Antibody Fv variants against a DUF2835 domain-containing protein

A surface that mixes arginine and lysine with aromatic and aliphatic side chains poses a chemical problem: a binder must cover the nonpolar groups while compensating any charge it removes from water. The site considered here, on a DUF2835 domain-containing protein from Gammaproteobacteria, is such a surface. All structures and effects on binding described below are computed predictions, not laboratory measurements.

Target sequence: MLNEVRFGLRISAEEYLRYYRGQARDALVTATDGRKVRFPAAALRRHVTREGISGFFVLRYDNRGKFHSLEREA

Starting Fv: VH: QVQLVQSGAEVKKPGASVKVSCKASGYTFTDYEYHWVRQAPGQGLEWMGYINADDGDTKYNEKFKGKATMTSDTSASTAYMELSSLRSDDTAVYYCAREREFYIDEEDYWGQGTTVTVSS VL: DIVMTQSPSTLSASVGDRVTITCKASQSVSDWLAWYQQKPGKAPKLLISPADSLQSGVPSRFSGSGSGTEFTLTISSLQPDDFATYFCQQSLLVPYTFGQGTKLEIK

This is the structural model for those sequences.
Amino acid sequence: MLNEVRFGLRISAEEYLRYYRGQARDALVTATDGRKVRFPAAALRRHVTREGISGFFVLRYDNRGKFHSLEREA
Amino acid sequence: QVQLVQSGAEVKKPGASVKVSCKASGYTFTDYEYHWVRQAPGQGLEWMGYINADDGDTKYNEKFKGKATMTSDTSASTAYMELSSLRSDDTAVYYCAREREFYIDEEDYWGQGTTVTVSS
Amino acid sequence: DIVMTQSPSTLSASVGDRVTITCKASQSVSDWLAWYQQKPGKAPKLLISPADSLQSGVPSRFSGSGSGTEFTLTISSLQPDDFATYFCQQSLLVPYTFGQGTKLEIK
Repeated sequence: MLNEVRFGLRISAEEYLRYYRGQARDALVTATDGRKVRFPAAALRRHVTREGISGFFVLRYDNRGKFHSLEREA
Repeated sequence: QVQLVQSGAEVKKPGASVKVSCKASGYTFTDYEYHWVRQAPGQGLEWMGYINADDGDTKYNEKFKGKATMTSDTSASTAYMELSSLRSDDTAVYYCAREREFYIDEEDYWGQGTTVTVSS
Repeated sequence: DIVMTQSPSTLSASVGDRVTITCKASQSVSDWLAWYQQKPGKAPKLLISPADSLQSGVPSRFSGSGSGTEFTLTISSLQPDDFATYFCQQSLLVPYTFGQGTKLEIK
């Protein structure tokens, strides 16, 4: 059973390269329900474009709070 | 009730070692990372490192590599920090604090601190 | 290492005053900034993390602001329980450095 948390992301290409391409371990977001959530910064890599990362995302994690997936929500 | 209870005060001579314990209760020990923070007398706070209780992964402030060794014992729900080759400037209060790997929980929990005094 | 510099180092104030403590980072820490309160002989207590998000059970007179390199902690109307030492901490990059502290004293 996977748990879900939803949030918007807006990370500039500069910010991604400076901090989230191997430098910081985690990314930090505030979910739509007000919860503060950390997840592996590596999960951002597949969502990076020339313009950075922008959109609405769903984070899935298991009952121990371990990362499962980060997906853009259609 | 969530608690972190640290071992008692220690008085050591230079060159000795000390192992500080941080015993967890009221929650699942392996869901968290355990951070160690020191505070020398009359001074500010200094982050030393953490250990992930699930997989044993550690990160150290480079200043304390070779000085501090962080371990955990899942069966005892206890995190440990060992300080080696003690010097008088290692005299401080040492705190443990938990942090969830994925920060979903808002509550902040610290041990009561362990005073380590190094004197000849 | 990211150096966190607090100002002032000591602040004297009266009950009911509005006080502001500043924390500056030597490079951007985005929103990865926490504020702690510490009373003598006690462990630090988290007030605000990240940057402006008030922790559960913390009085609403506490507020945080800032992003990047400059952050403030504000107490809108100082109460007797608020006399303590305050620390900021960044947790973007290891080592997760603290500011040197601001001691808030009764005038």

Binder residues carry the prefix H: (heavy chain) or L: (light chain), and target residues carry none. Numbering runs sequentially along each chain and follows no antibody scheme.

In round 1, once H:Y103V is introduced, the starting design is predicted to bind neither more tightly nor more weakly. In CDR-H3, H:Tyr103 lies against Lys36 and Arg38, whereas valine meets Leu59 and Tyr61. Meanwhile H:Ile104 leaves Tyr61 and H:Asp54 loses its salt bridge to Lys66, so gains and losses may cancel. The starting design is retained.

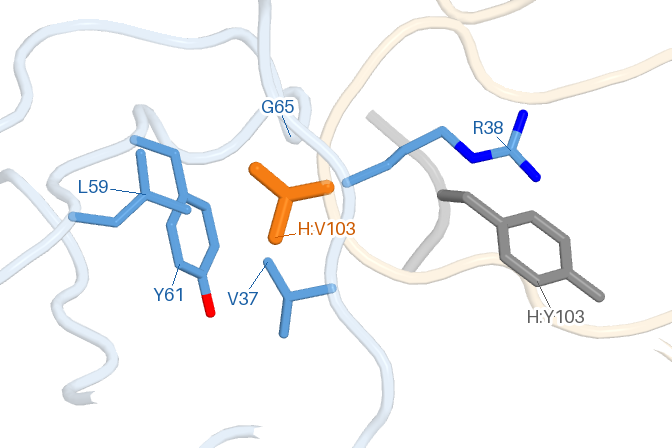
H:Y103V near Leu59 and Tyr61, with the old binder laid onto the new pose, the old side chain gray, the new one orange and target residues blue. Dashes in these pictures mark polar contacts in a single prediction; the text counts only contacts that most of the models share.

In round 2, when H:D54K is introduced, predicted binding is weakened. H:Asp54 in CDR-H2 forms salt bridges with Arg64 and Lys66. The lysine cannot be placed reliably, but repulsion from these basic residues is a plausible cause.

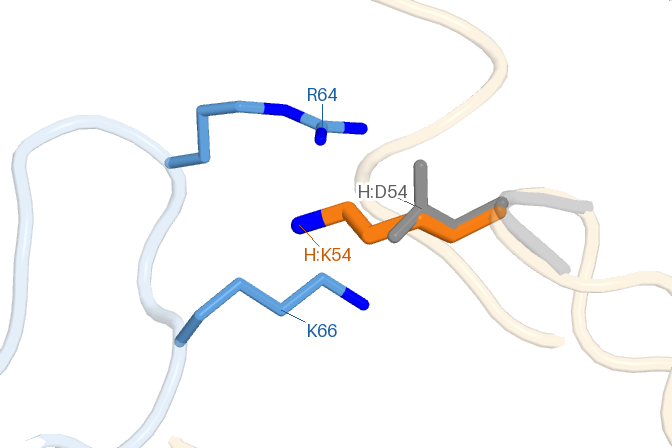
H:D54K beside Arg64 and Lys66, with the variant laid onto the earlier design's pose.

In round 3, H:Y50S/H:R100Y, compared with the best design so far, is predicted to reduce affinity sharply. H:Tyr50 in CDR-H2 rests against Arg25 and hydrogen-bonds to it, while H:Arg100 in CDR-H3 only grazes Arg64. Neither replacement has a dependable position. Serine may be too short to reach Arg25, but either mutation could be responsible.

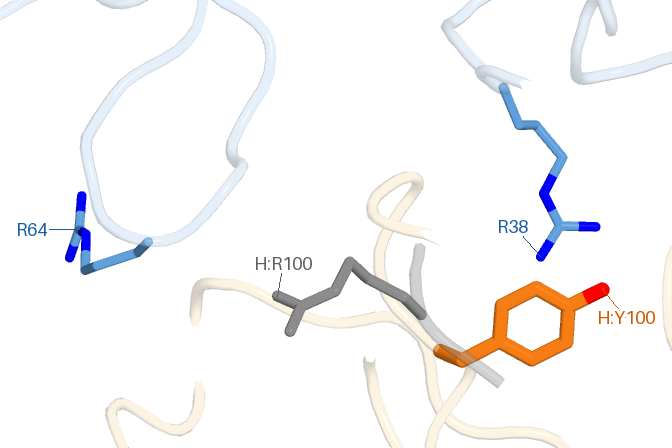
H:R100Y with Arg38 and Arg64.

In round 4, once H:F102S/H:Y103V is introduced, the Fv becomes a tighter binder in the model, and both mutations are carried forward. H:Phe102 spreads across Arg38 to Pro40 and Gly65 to Phe67, whereas serine hydrogen-bonds to the Gly65 backbone and, through its own backbone, to Arg38. H:Val103 now nestles among Val37, Leu59, Tyr61 and Phe67, pairing its main chain with those of Arg38 and Gly65. L:Asp52 gains a salt bridge to Lys36, while H:Asp54 loses its bridge to Arg64 and H:Glu101 its bridge to Lys66. Since valine alone changes little, removing the neighboring ring may let it settle into this hydrophobic patch.

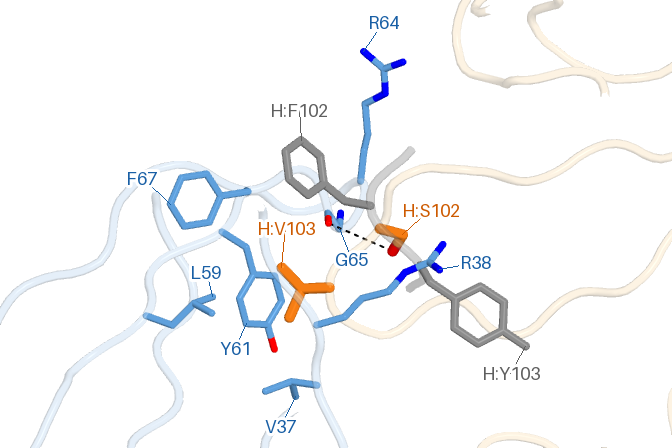
H:F102S/H:Y103V near Val37, Arg38, Tyr61 and Phe67, with the old binder laid onto the new pose.

In round 5, when L:D52E/L:L93H enters the best design so far, modelled binding is greatly weakened. L:Asp52 in CDR-L2 pairs with Lys36, and L:Leu93 in CDR-L3 covers Tyr19, Gln23 and Ala24. The new geometry is uncertain; the longer acid, the more polar histidine or both may fit poorly.

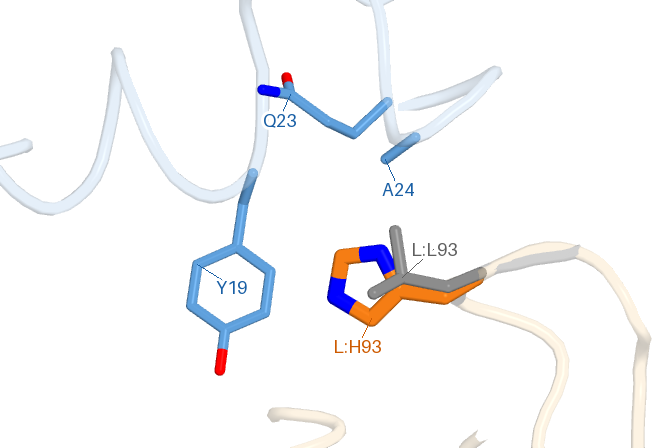
L:L93H near Tyr19, Gln23 and Ala24, with the variant laid onto the earlier design's pose.

In round 6, L:L93P is predicted to reduce affinity. Proline keeps the contact with Gln23 but gives up Tyr19 and Ala24. L:Leu92 also leaves Ala24, and H:Ser102 loses its bond to Gly65. Leucine's reach and less constrained backbone probably suit this surface better.

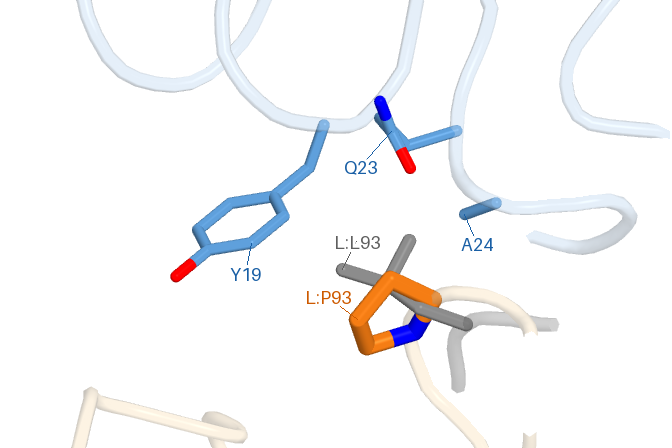
L:L93P with Tyr19, Gln23 and Ala24.

In round 7, once H:Y50W/H:I104L is introduced, the Fv is expected to become a much weaker binder. Beforehand, H:Tyr50 only brushes Arg25, and H:Ile104 in CDR-H3 skims Arg35 and Tyr61. Neither new residue is placed with confidence, and such marginal contacts do not explain the loss.

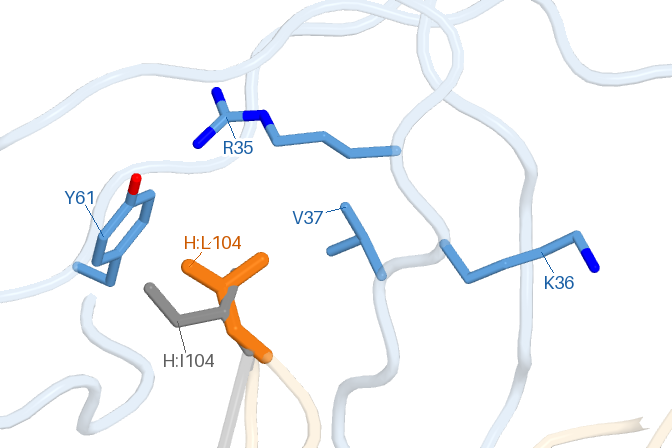
H:I104L with Arg35, Lys36, Val37 and Tyr61.

In round 8, when L:S53T/L:L93K is introduced, computed binding is severely weakened. L:Ser53 in CDR-L2 hardly reaches Lys36, whereas L:Leu93 sits against Tyr19, Gln23 and Ala24. A charge may be unwelcome in leucine's place, although the new arrangement is unresolved and threonine could contribute.

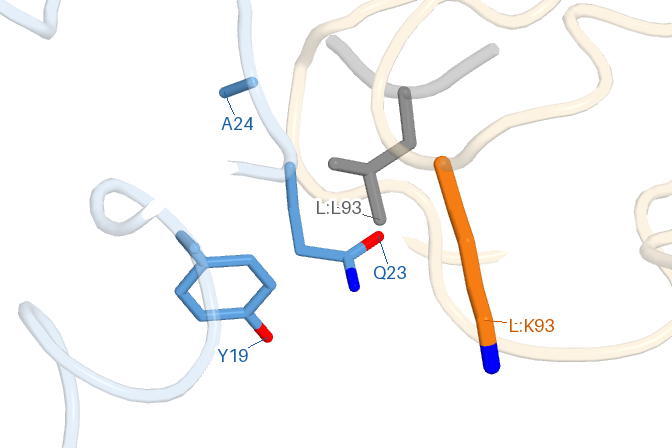
L:L93K with Tyr19, Gln23 and Ala24.

In round 9, H:D31N/H:V103Y is predicted to reduce affinity substantially. Asparagine removes the charge that pairs H:Asp31 in CDR-H1 with Arg64, and tyrosine may be too large for valine's place beside Leu59 and Phe67. Neither is positioned reliably. Tyrosine and valine perform alike in round 1, so any size penalty would depend on the surrounding loop.

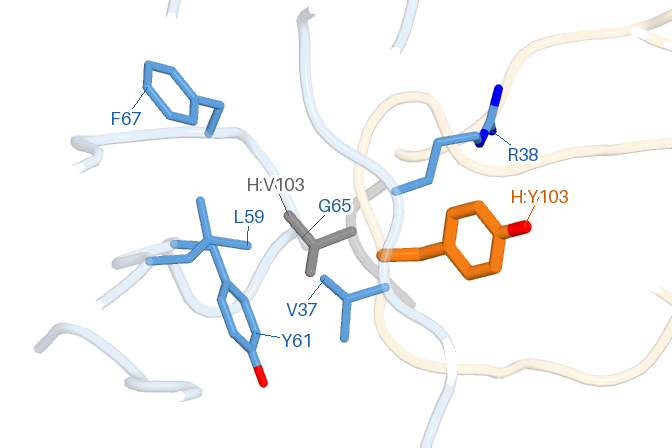
H:V103Y with Val37, Leu59, Tyr61 and Phe67.

In round 10, once H:D31T/L:L93R is introduced, the Fv becomes a far weaker binder in the prediction. The mutations remove the acid facing Arg64 and put a cation in place of the leucine on Tyr19 and Ala24. Both could be costly, but no trustworthy geometry emerges for either.

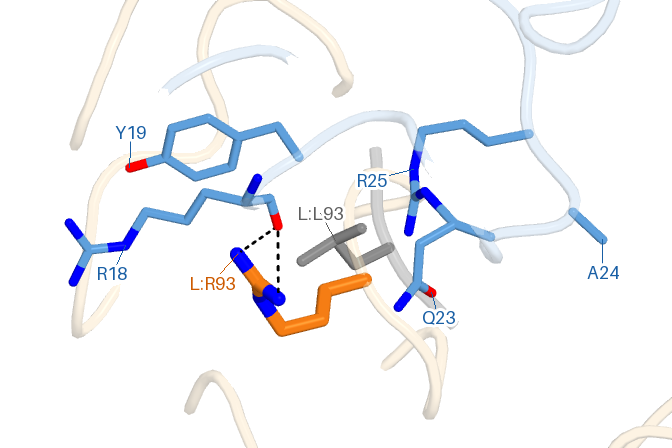
L:L93R with Arg18, Tyr19, Gln23, Ala24 and Arg25.

In round 11, when L:L92G is introduced, predicted binding is greatly weakened. L:Leu92 in CDR-L3 lies on Tyr19 and Ala24. Glycine, whose placement is uncertain, has no side chain to cover them and may also loosen the loop.

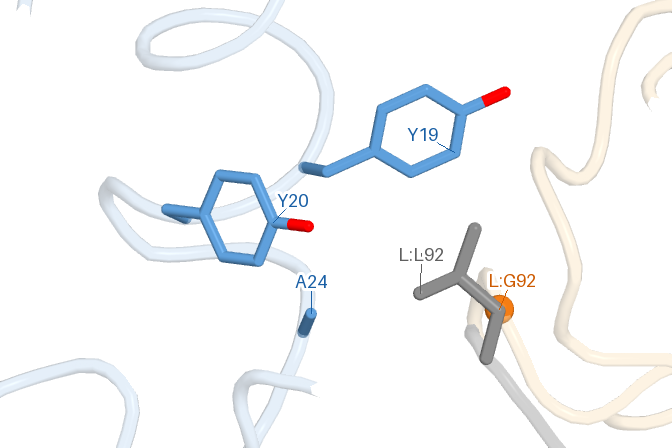
L:L92G with Tyr19, Tyr20 and Ala24.

In round 12, H:E106Y is predicted to enhance affinity greatly, and it is carried forward. H:Glu106 in CDR-H3 has no persistent target contact. Tyrosine lies against Leu28, Lys36 and Arg38 and hydrogen-bonds to the backbone from Lys36 to Arg38. The H:Asp105 backbone gains a bond to Arg38, although H:Ser102 loses its bond to Gly65. Tyrosine probably suits these strands because its ring covers nonpolar atoms while its polar groups satisfy exposed main chain.

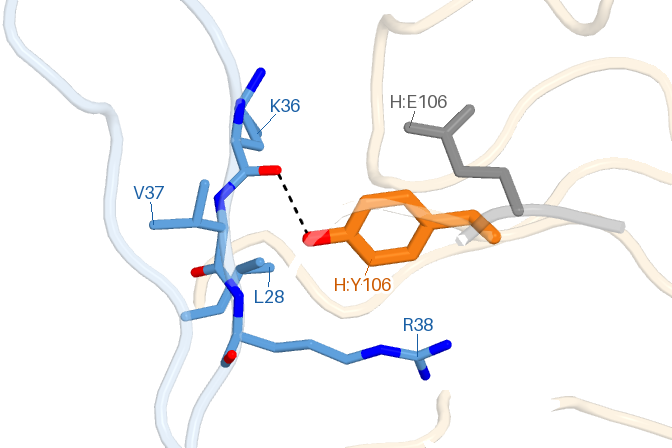
H:E106Y with Leu28, Lys36, Val37 and Arg38.

In round 13, once H:R100K/L:P50L is introduced, the Fv is expected to bind more weakly. H:Lys100 keeps the backbone bond to Arg38 and avoids arginine's close approach to the like-charged Arg64. In CDR-L2, L:Leu50 retains proline's contacts with Leu28 and Lys36 and adds a backbone bond to Lys36, while H:Asp54 gains a bridge to Lys66. However, H:Tyr106 loses Leu28 and its bond to the Arg38 backbone, and L:Trp32 loses Ala27. Disturbing these aromatic residues may outweigh the gains.

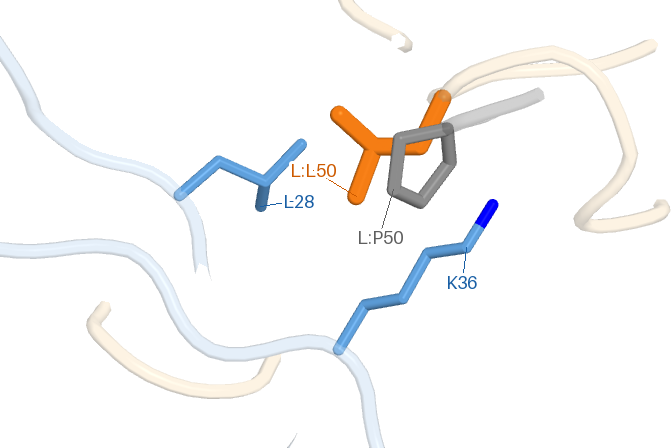
L:P50L with Leu28 and Lys36.

In round 14, when H:S102N/H:D105R is introduced, computed binding is essentially unchanged, and the pair is not adopted. H:Asn102 keeps the backbone bond to Arg38, bonds to the Arg64 backbone and touches Gly65, while H:Glu101 reaches Arg25. In apparent compensation, H:Arg105 loses aspartate's backbone bond to Arg38, and H:Tyr106 disengages from Lys36.

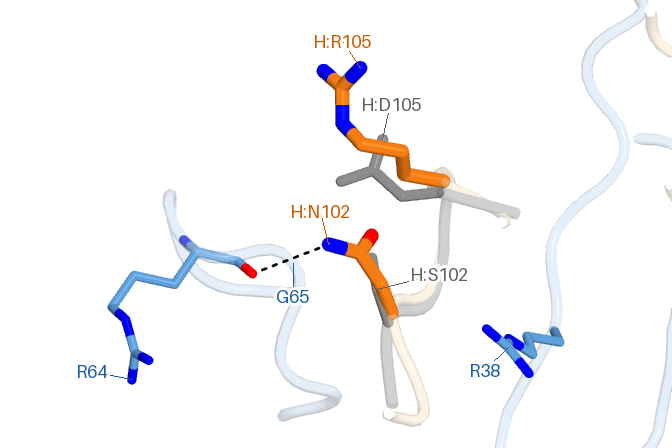
H:S102N/H:D105R with Arg38, Arg64 and Gly65.

In round 15, H:V103S/L:Q27Y is predicted to reduce affinity sharply. H:Ser103 preserves the main-chain pairing but gives up the packing against Val37, Leu59, Tyr61 and Phe67. In CDR-L1, L:Gln27 grazes Arg18 and Tyr19, and tyrosine grazes only Tyr19. The uncovered hydrophobic patch is the likelier cause, though neither mutation is tested alone.

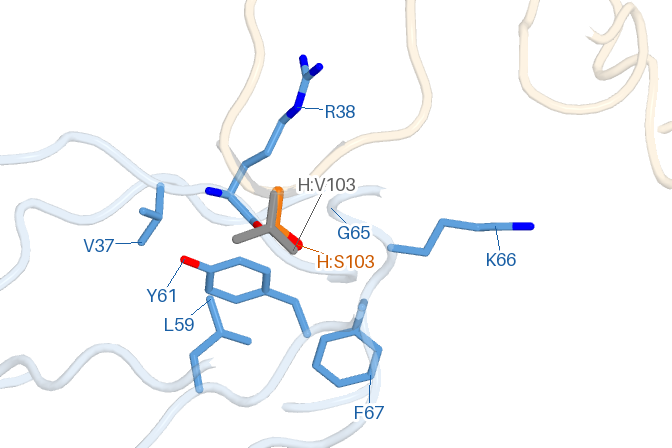
H:V103S with Val37, Leu59, Tyr61 and Phe67.

In round 16, once H:E33Q/H:S102E is introduced, the modelled Fv becomes a much weaker binder. In CDR-H1, the salt bridge from H:Glu33 to Arg25 gives way to a hydrogen bond. H:Glu102 keeps its backbone bond to Arg38 and touches Gly65, but H:Asp105 and H:Tyr106 lose their hydrogen bonds to Arg38. Lost charge pairing, a shifted CDR-H3 or both may be responsible.

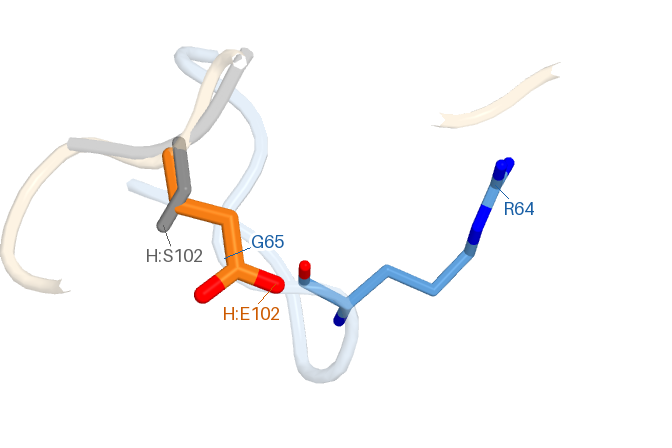
H:S102E with Arg64 and Gly65.

In round 17, when H:E33Y/L:L92F enters the best design so far, predicted binding is improved, and both mutations are kept. H:Tyr33 lies against Arg25, which loses its hydrogen bond from H:Tyr50 but finds a new acidic partner in H:Glu99. H:Asp54 gains a bridge to Lys66, and L:Phe92 adds Tyr20 to leucine's contacts with Tyr19 and Ala24. Broader aromatic packing with charge pairing preserved may explain the gain, which cannot be assigned to either mutation alone.

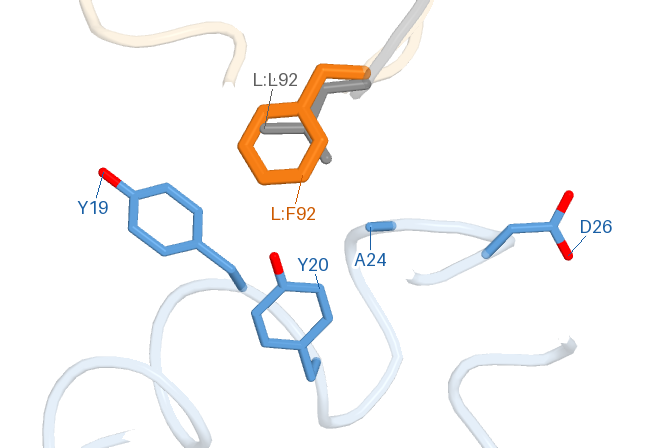
L:L92F with Tyr19, Tyr20, Ala24 and Asp26.

The best design overall carries H:E33Y/H:F102S/H:Y103V/H:E106Y/L:L92F. Its interface is modelled with confidence, and it is predicted to bind far better than the starting Fv.

Final Fv: VH: QVQLVQSGAEVKKPGASVKVSCKASGYTFTDYYYHWVRQAPGQGLEWMGYINADDGDTKYNEKFKGKATMTSDTSASTAYMELSSLRSDDTAVYYCARERESVIDYEDYWGQGTTVTVSS VL: DIVMTQSPSTLSASVGDRVTITCKASQSVSDWLAWYQQKPGKAPKLLISPADSLQSGVPSRFSGSGSGTEFTLTISSLQPDDFATYFCQQSFLVPYTFGQGTKLEIK

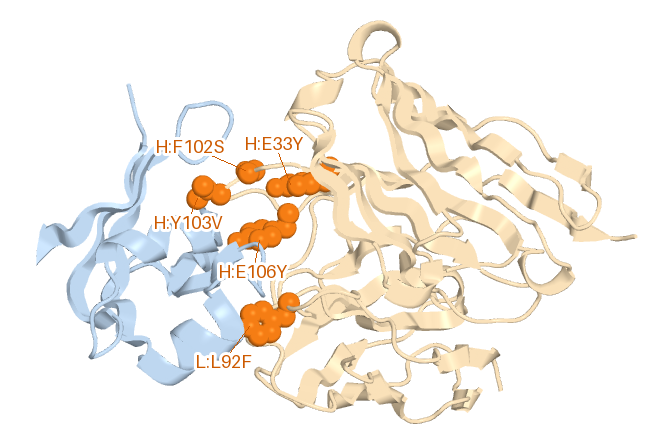
The whole final complex, with the target pale blue, the binder pale orange and side chains that differ from the start as orange spheres.

The predictions favor a CDR-H3 that hydrogen-bonds along the target strand around Arg38, with a small polar residue at H:102, a compact hydrophobic valine at H:103 and tyrosine at H:106, the clearest individual gain. In CDR-L3, they favor substantial nonpolar side chains over Tyr19 and Ala24, namely phenylalanine or leucine at L:92 and leucine at L:93. L:Trp32 and L:Pro50 cover Leu28. Around these contacts, acids at H:31, H:54, H:99 and L:52 meet the target's basic residues, and tyrosine suits H:33 in a design where Arg25 has another acidic partner.

The predictions disfavor lysine at H:54, glycine at L:92 and proline at L:93. On the less direct evidence of paired mutations, they also disfavor polar or basic residues at L:93, serine at H:103, removal of the acid at H:31, replacement of H:Tyr50, and changes that pull H:Tyr106 away from Leu28 or the Arg38 backbone.